User: How can a nanobody grip a site where acidic, basic and oily side chains lie close together, given that burying a charge costs it its water? The target is an NAD(+) ADP-ribosyltransferase from Rotaria, possibly just one domain.

Target: MLGNVHVYCENNHVFDCMLNQTNVENNNNKFYLMQLLKGNDCKKYYVWLRWGRVGYNEQNNLEHFGCDLDEAKRFFCQKFSDKTKNDFYYRHTFTKYPGKYDYVQLDYNPSNECTFQDGLLS

Starting nanobody: QVQLVESGGGLVQPGGRLRLSCAASGFELYYWDMQWYRQSPGTERELVAAIEMFDGDTDYGDSVKGRFTISRDNAKTTVYLEMNSLKPEDTATYYCSARRRSRTYWGRGTQVTVSS

Predicted starting complex, target first:
Amino acid sequence: MLGNVHVYCENNHVFDCMLNQTNVENNNNKFYLMQLLKGNDCKKYYVWLRWGRVGYNEQNNLEHFGCDLDEAKRFFCQKFSDKTKNDFYYRHTFTKYPGKYDYVQLDYNPSNECTFQDGLLS
Amino acid sequence: QVQLVESGGGLVQPGGRLRLSCAASGFELYYWDMQWYRQSPGTERELVAAIEMFDGDTDYGDSVKGRFTISRDNAKTTVYLEMNSLKPEDTATYYCSARRRSRTYWGRGTQVTVSS
């Protein structure tokens, strides 16, 4: 069922982010990937989470939100905040906090550019 | 019916140790954020420790960092709080809570008293 969804996008925010945490003193090298997904031809929303230690098997979970976009967005944004202490919408001014995940931001990362249009006229 | 039941509280001397348990029934903890809070008479509840049941990620209040450890069992049905180096100021009712999305459940609490 993975081929019938796309990453949700609105107002130049792509709801797809990569988080990591590296702490050599604790031998800690972890990742956390988050995506808000929308059904290609339906109003079904999901949040897909993948996490693990680098070099080990990863875990995942798919959260179902039915048609409730607002709840899916709140869940995604709350998870981002829980892991980083930052607001997803202000991730361009991201601050790294001790003991929290860091946000992986690439120079060409399209996180500020939407490549999909959700809710537009077809 | 959804329930959270705390146990393991009691009277202990300063410098002592206790282990609190929070057992859940009526729901699966795997998808939930679990917390321990505490409250003394005349004060507001304060966060003591938190654990995300998904990934085991933990967080602690500043006053207990290094002394308390939150953990979960392998089946993810019980959350523990191991309390070491207890001080009189740790005396409080300790509450377990479970949070997912907009829903929060609370246990009834267990009393911890640190006194000689």
């Amino acid at each position: 069922m993975l081929g019938n969804v796309h990453v949700y996008c609105e107002n130049n925010h792509v709801f797809d982010c990569m988080l990591n945490q590296t702490n050599v003193e604790n031998n800690n090298n972890k990742f956390y990937l988050m995506q808000l997904l929308k059904g290609n031809d339906c109003k079904k929303y999901y949040v897909w989470l993948r996490w693990g230690r680098v070099g080990y098997n990863e875990q995942n979970n798919l959260e179902h939100f039915g048609c409730d976009l607002d709840e899916a967005k709140r869940f995604f944004c709350q998870k981002f905040s829980d892991k980083t202490k930052n607001d997803f919408y202000y991730r361009h001014t991201f601050t790294k906090y001790p003991g929290k995940y860091d946000y992986v931001q690439l120079d060409y990362n399209p996180s500020n550019e939407c490549t999909f249009q959700d809710g537009l006229l077809s | 019916q959804v329930q959270l039941v705390e146990s393991g509280g009691g009277l202990v001397q300063p410098g002592g140790r206790l282990r609190l348990s929070c057992a859940a029934s009526g729901f699966e903890l795997y998808y939930w954020d679990m917390q321990w809070y505490r409250q003394s008479p005349g004060t507001e509840r304060e966060l003591v420790a938190a654990i995300e049941m998904f990934d085991g990620d933990t967080d602690y209040g500043d006053s207990v960092k290094g002394r308390f450890t939150i953990s979960r069992d392998n089946a993810k049905t019980t959350v523990y709080l191991e309390m070491n180096s207890l001080k009189p100021e740790d005396t409080a009712t300790y509450y377990c809570s479970a949070r997912r999305r907009s829903r929060t459940y609370w246990g009834r609490g267990t009393q911890v008293t640190v006194s000689s």

Model: Structures and binding outcomes here are all computed, with nothing measured. Numbering is sequential along each chain, not by an antibody scheme. The starting design, our first reference, has no reliably predicted pose.

User: Is Y31N with F54D a predicted improvement or a regression?

Model: A large improvement, and the new reference. A defined pose appears. In CDR2, binder Asp54 forms salt bridges with target Lys79 and Lys83 and hydrogen bonds with target Tyr32 and the Trp51 backbone. Binder Asn31, in CDR1, only grazes target Asn61 and Glu63. An acid plausibly suits those lysines, but neither edit is tested alone.

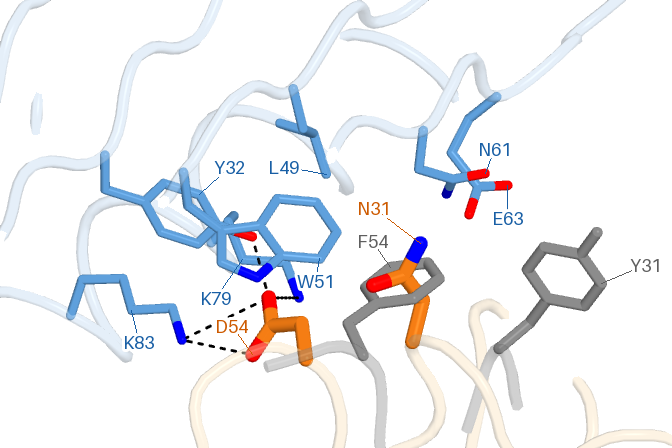
F54D and Y31N near target Tyr32, Trp51, Lys79 and Lys83, with old side chains gray, new ones orange and target residues blue. Here and below, any dashes link polar atoms that lie close in one sampled model; a bond that most other predictions lack is treated as absent in the text.

User: Characterise the predicted outcome of D55Y with R101M.

Model: Severely impaired binding, with no reliable pose left. In the reference, binder Asp55 pairs with target Lys83 and hydrogen-bonds to target Tyr101. Binder Arg101, in CDR3, pairs with target Glu63, bonds to the His64 backbone and rests against Phe65 and Phe75. Losing both charges probably removes anchors.

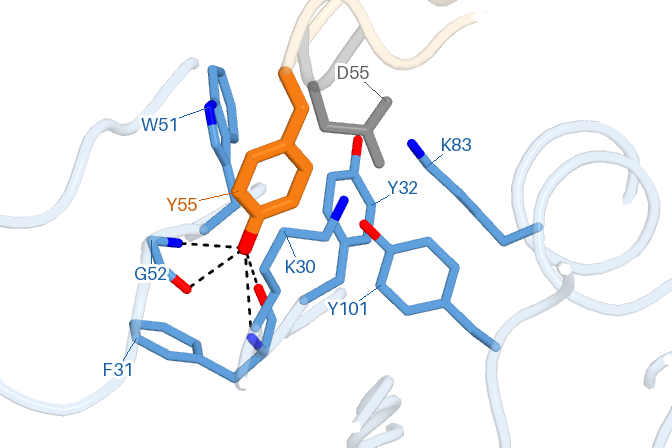
D55Y near target Tyr32, Trp51, Lys83 and Tyr101.

User: Would the nanobody bind better or worse after D54M and R101N?

Model: Worse, by prediction, and the pose shifts. Binder Met54 trades the lysine salt bridges for packing against target Leu49, Trp51 and Asn61. Binder Asn101 bonds to target Glu71 but lacks arginine's bridge to Glu63. Either edit could be responsible.

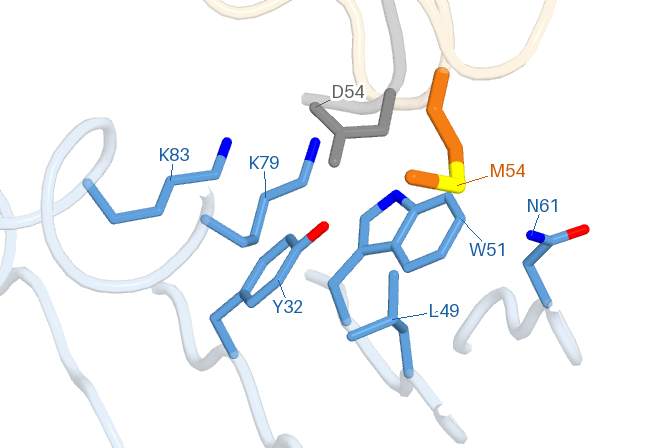
D54M near target Leu49, Trp51 and Asn61.

User: Which way does predicted affinity move with W32Y?

Model: It stays about level, so the reference stands. Neither aromatic residue at this CDR1 position makes lasting contact with the target.

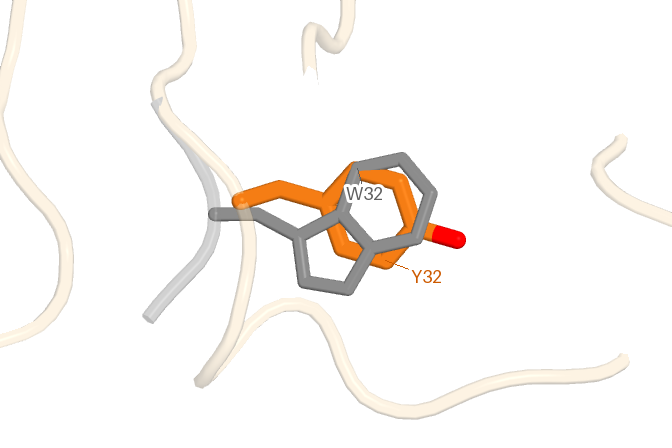
W32Y, with no target residue close enough to draw.

User: What affinity change is expected from E28D with M53A?

Model: An increase, and both edits join the reference. Binder positions 28 in CDR1 and 53 in CDR2 have no stable target contact before or after, and binder Tyr30 stops packing against target Trp51. The contacts don't explain the gain.

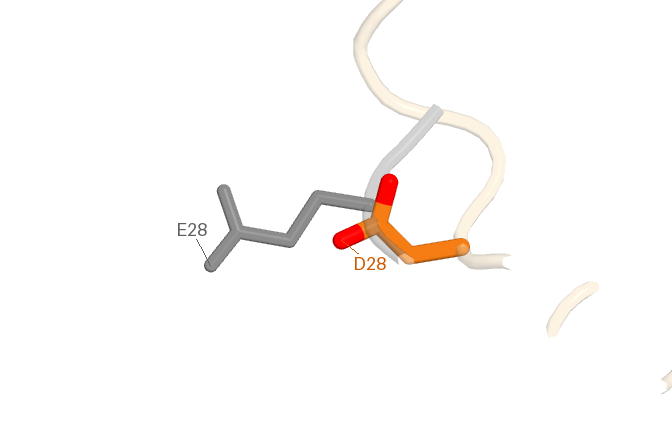
E28D, with no target residue near enough to show.

User: Assume R101K and S102A are introduced. Is binding predicted to drop?

Model: Yes, it is. Binder Lys101 keeps arginine's contacts with target Glu63, His64, Phe65 and Phe75, while binder residue 102 only brushes target Glu71 either way. The contacts show no clear cause. Arginine's flat guanidinium group may fit better, but S102A could contribute.

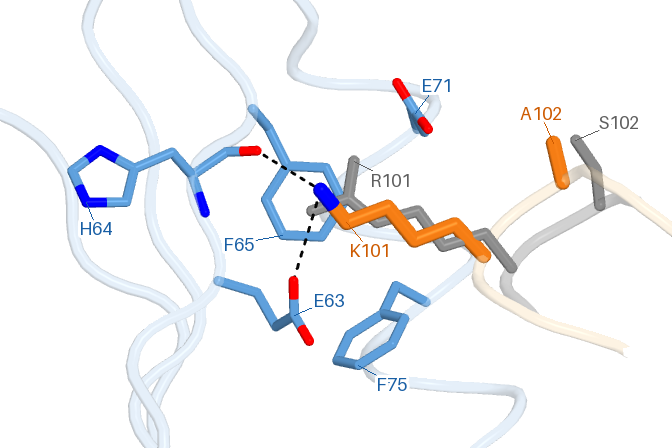
R101K and S102A near target Glu63, Phe65, Glu71 and Phe75.

User: Does D54F count as a predicted improvement or a regression?

Model: A large improvement, and it becomes the reference. Binder residue 54 gives up its salt bridges and hydrogen bonds to pack against target Leu49, Trp51, Asn61, Glu63 and Phe75. Meanwhile binder Glu52 picks up target Lys79, and binder Asp57 picks up Lys83. The ring seems to fill a hydrophobic patch while nearby acids serve the lysines. The starting design also has Phe54, so its value evidently depends on the surrounding residues.

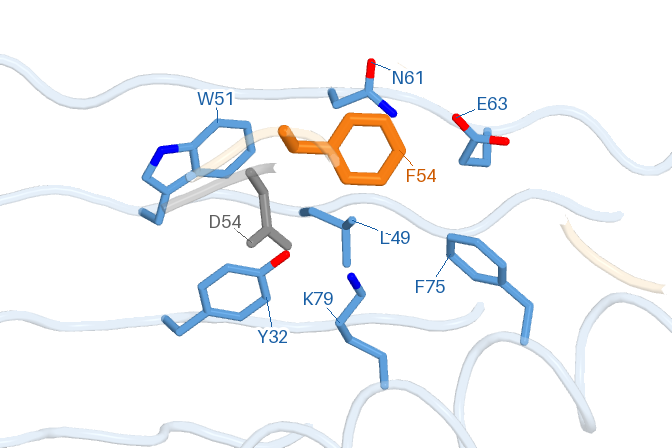
D54F near target Leu49, Trp51, Asn61, Glu63 and Phe75.

User: How would you describe the modelled outcome of E52S with S102L?

Model: Impaired binding. Binder Glu52 bridges target Lys79 and Lys83, despite lying near the like-charged Asp82, whereas serine hardly reaches Lys83. Binder Leu102 adds packing against target Arg74. The lost CDR2 contacts may be the cost, though the leucine could also be at fault.

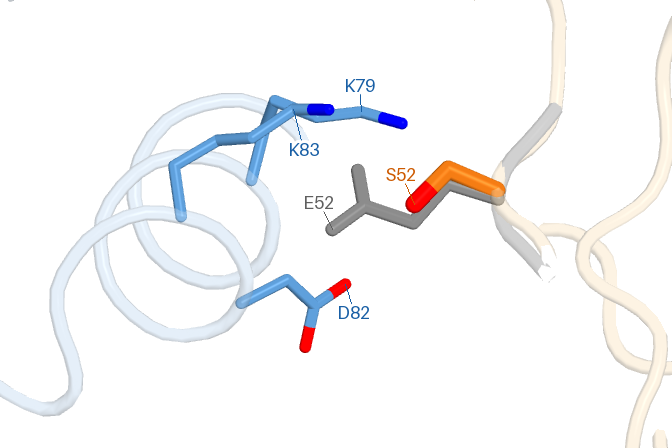
E52S near target Lys79, Asp82 and Lys83.

User: Should binding be better or worse after N31Y and A53Q?

Model: Neither; it is predicted to be similar, and the reference stays. Binder Tyr31 skims target Asn61 and Glu63, where asparagine has no lasting contact. Binder Gln53 goes beyond alanine's faint touch, bonding to target Lys79 and packing against Phe75. Binder Phe54 loses Phe75, however, so the changes may cancel.

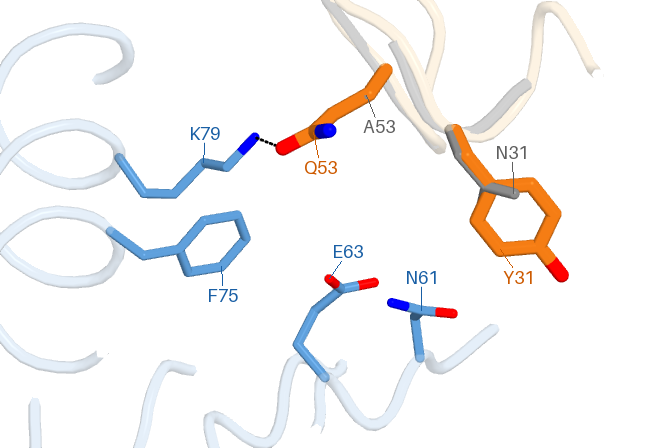
A53Q and N31Y near target Asn61, Glu63, Phe75 and Lys79.

User: Where does computed affinity go with E52Q and A53Q?

Model: Nowhere much, so neither is kept. Binder Gln52 replaces the salt bridges with hydrogen bonds to target Lys83 and the Asp82 backbone, and binder Gln53 again bonds to target Lys79. Charge at 52 thus seems dispensable when long polar side chains still engage the lysines, perhaps helped by removing the repulsion from Asp82.

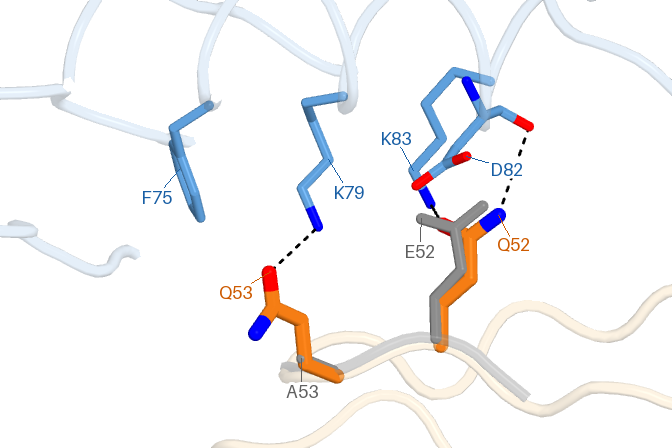
E52Q and A53Q near target Phe75, Lys79, Asp82 and Lys83.

User: What change in affinity is expected for R101Q?

Model: A decrease. Binder Gln101 still packs against target Phe65 and Glu71, but the Glu63 salt bridge becomes a neutral hydrogen bond and the His64 backbone bond disappears. Binder Phe54 also loses target Phe75. This lone edit suggests that polarity cannot replace arginine's charge and reach.

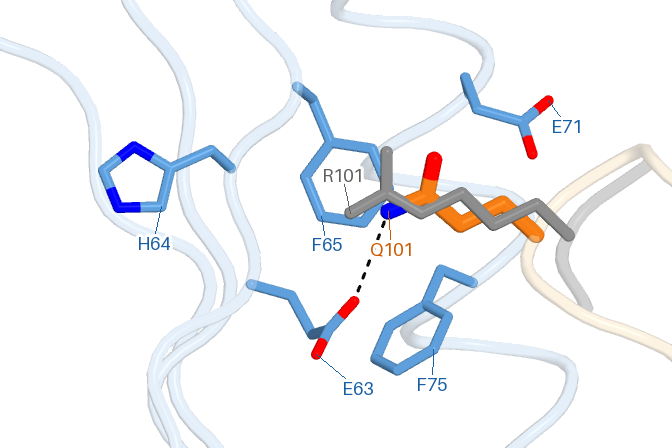
R101Q near target Glu63, His64, Phe65 and Glu71.

User: Suppose Y30F and R101Y are made. Is binding predicted to fall?

Model: Yes, it is predicted to fall. Binder Tyr101 packs against target Phe65, Glu71 and Phe75 and hydrogen-bonds to Glu63, but lacks the salt bridge and backbone bond. Binder residue 30 merely shifts a glancing contact from target Trp51 to Asn61. Losing arginine is the likelier cause, though it isn't isolated here.

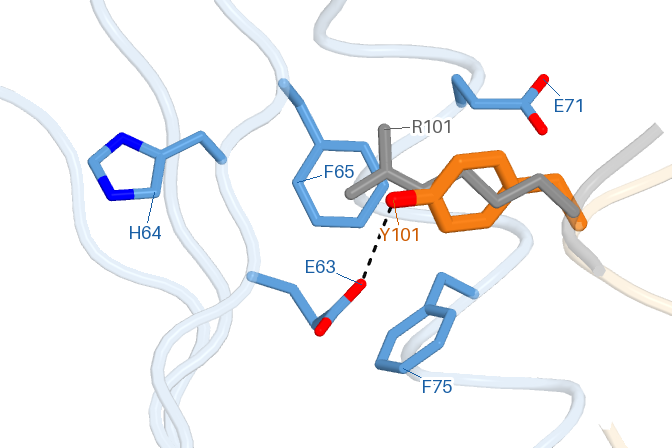
R101Y near target Glu63, Phe65, Glu71 and Phe75.

User: Is F54V with R99K an improvement or a regression in the predictions?

Model: A regression. The smaller binder Val54 keeps target Trp51 and Asn61 but loses Leu49, Glu63 and Phe75, probably leaving the patch underfilled. In CDR3, binder Lys99 loses arginine's salt bridge to target Asp82 and most of its contact with Gln78. This trial cannot separate the two.

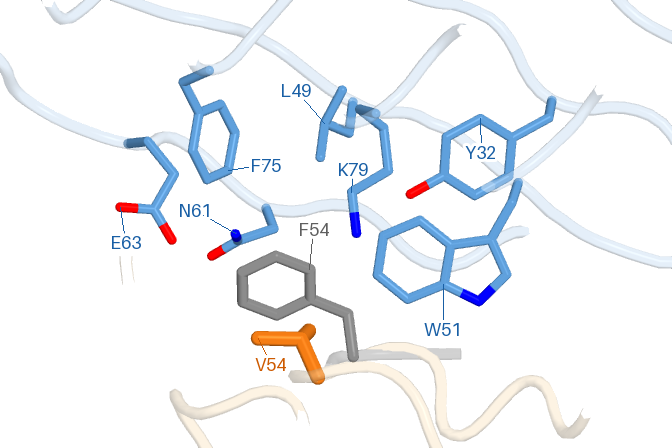
F54V near target Leu49, Trp51, Asn61 and Phe75.

User: Characterise the computed outcome of F54R with S102A.

Model: Severely impaired binding. Binder Arg54 gains a salt bridge to target Glu63, but loses the ring's packing against Leu49 and Phe75 and brings positive charge near Lys79. Binder Ala102 sheds only a faint contact with target Glu71. Poorer packing and repulsion at 54 are the likelier causes.

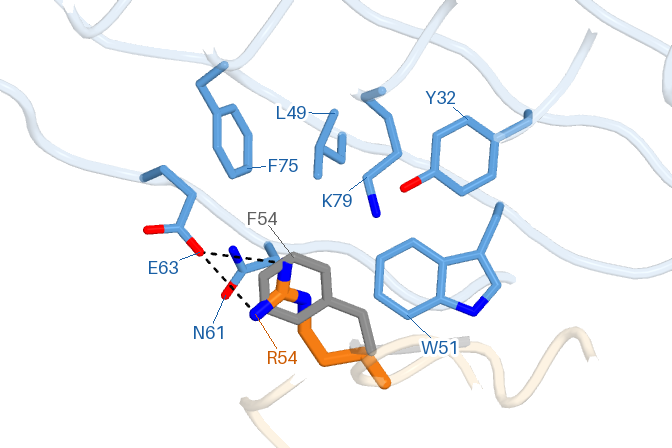
F54R near target Leu49, Trp51, Glu63, Phe75 and Lys79.

User: After R101D, would the nanobody hold the target more tightly or less?

Model: Far less tightly, according to the prediction. Binder Asp101 loses target Glu63, His64 and Phe65. It packs against Phe75 and Glu71, but sets its negative charge beside the latter. Repulsion probably explains why it fares worse than neutral glutamine.

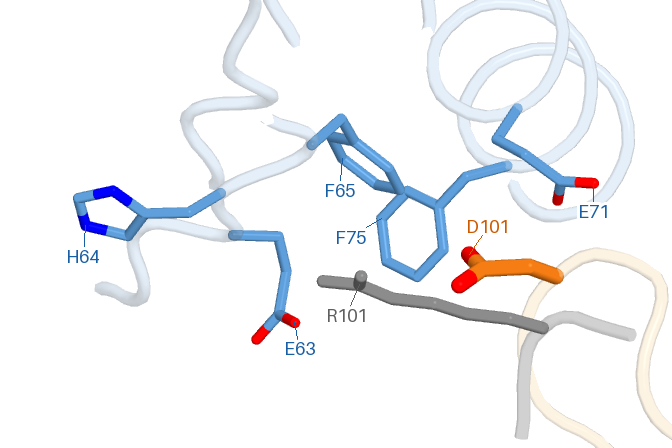
R101D near target Glu63, Glu71 and Phe75.

User: In which direction does predicted affinity move with R99K alone?

Model: It stays put, as does the reference. Binder Lys99 again loses the bridge to target Asp82 and scarcely reaches Gln78, so those contacts seem to add little. That points to F54V as the main cost when the two are combined.

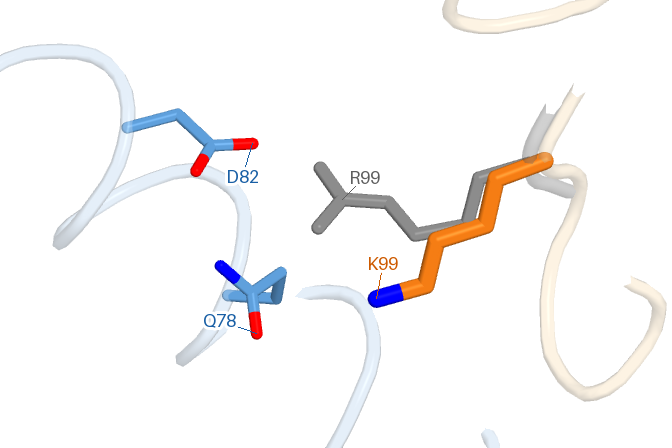
R99K near target Gln78 and Asp82.

User: Which design is best overall, and what does this target want?

Model: The best carries E28D, Y31N and M53A, with Phe54 restored. It has a confidently modelled interface and is predicted to bind far better than the start, although contacts by those edited residues don't explain why.

Final nanobody: QVQLVESGGGLVQPGGRLRLSCAASGFDLYNWDMQWYRQSPGTERELVAAIEAFDGDTDYGDSVKGRFTISRDNAKTTVYLEMNSLKPEDTATYYCSARRRSRTYWGRGTQVTVSS

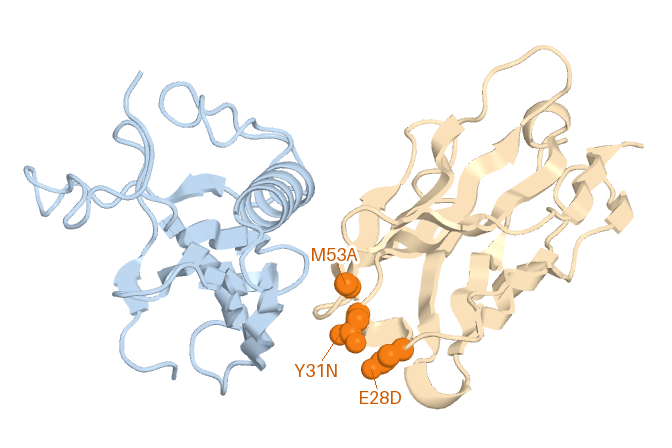
The whole final complex, with the target pale blue, the binder pale orange and side chains that differ from the start as orange spheres.

The predictions favor an interface carried by CDR2 and CDR3. Binder position 54 does best with a phenyl ring against target Leu49, Trp51 and Phe75. Binder position 101 does best with arginine, which pairs with target Glu63, bonds to the His64 backbone and lies against Phe65. Every variant replacing it fares worse, even the one with lysine.

Around these, binder Glu52, Asp55 and Asp57 meet target Lys79 or Lys83, binder Asp59 meets target Lys100, and binder Arg100 also pairs with target Glu63, though none is tested alone. Glutamines at binder positions 52 and 53 together are tolerated, as are Tyr32 and Lys99 in the binder.

Above all, the predictions argue against an acid at binder position 101. On the less certain evidence of paired edits, they also disfavor valine or arginine at 54, serine at 52, and removing the charges at 55 and 101 together.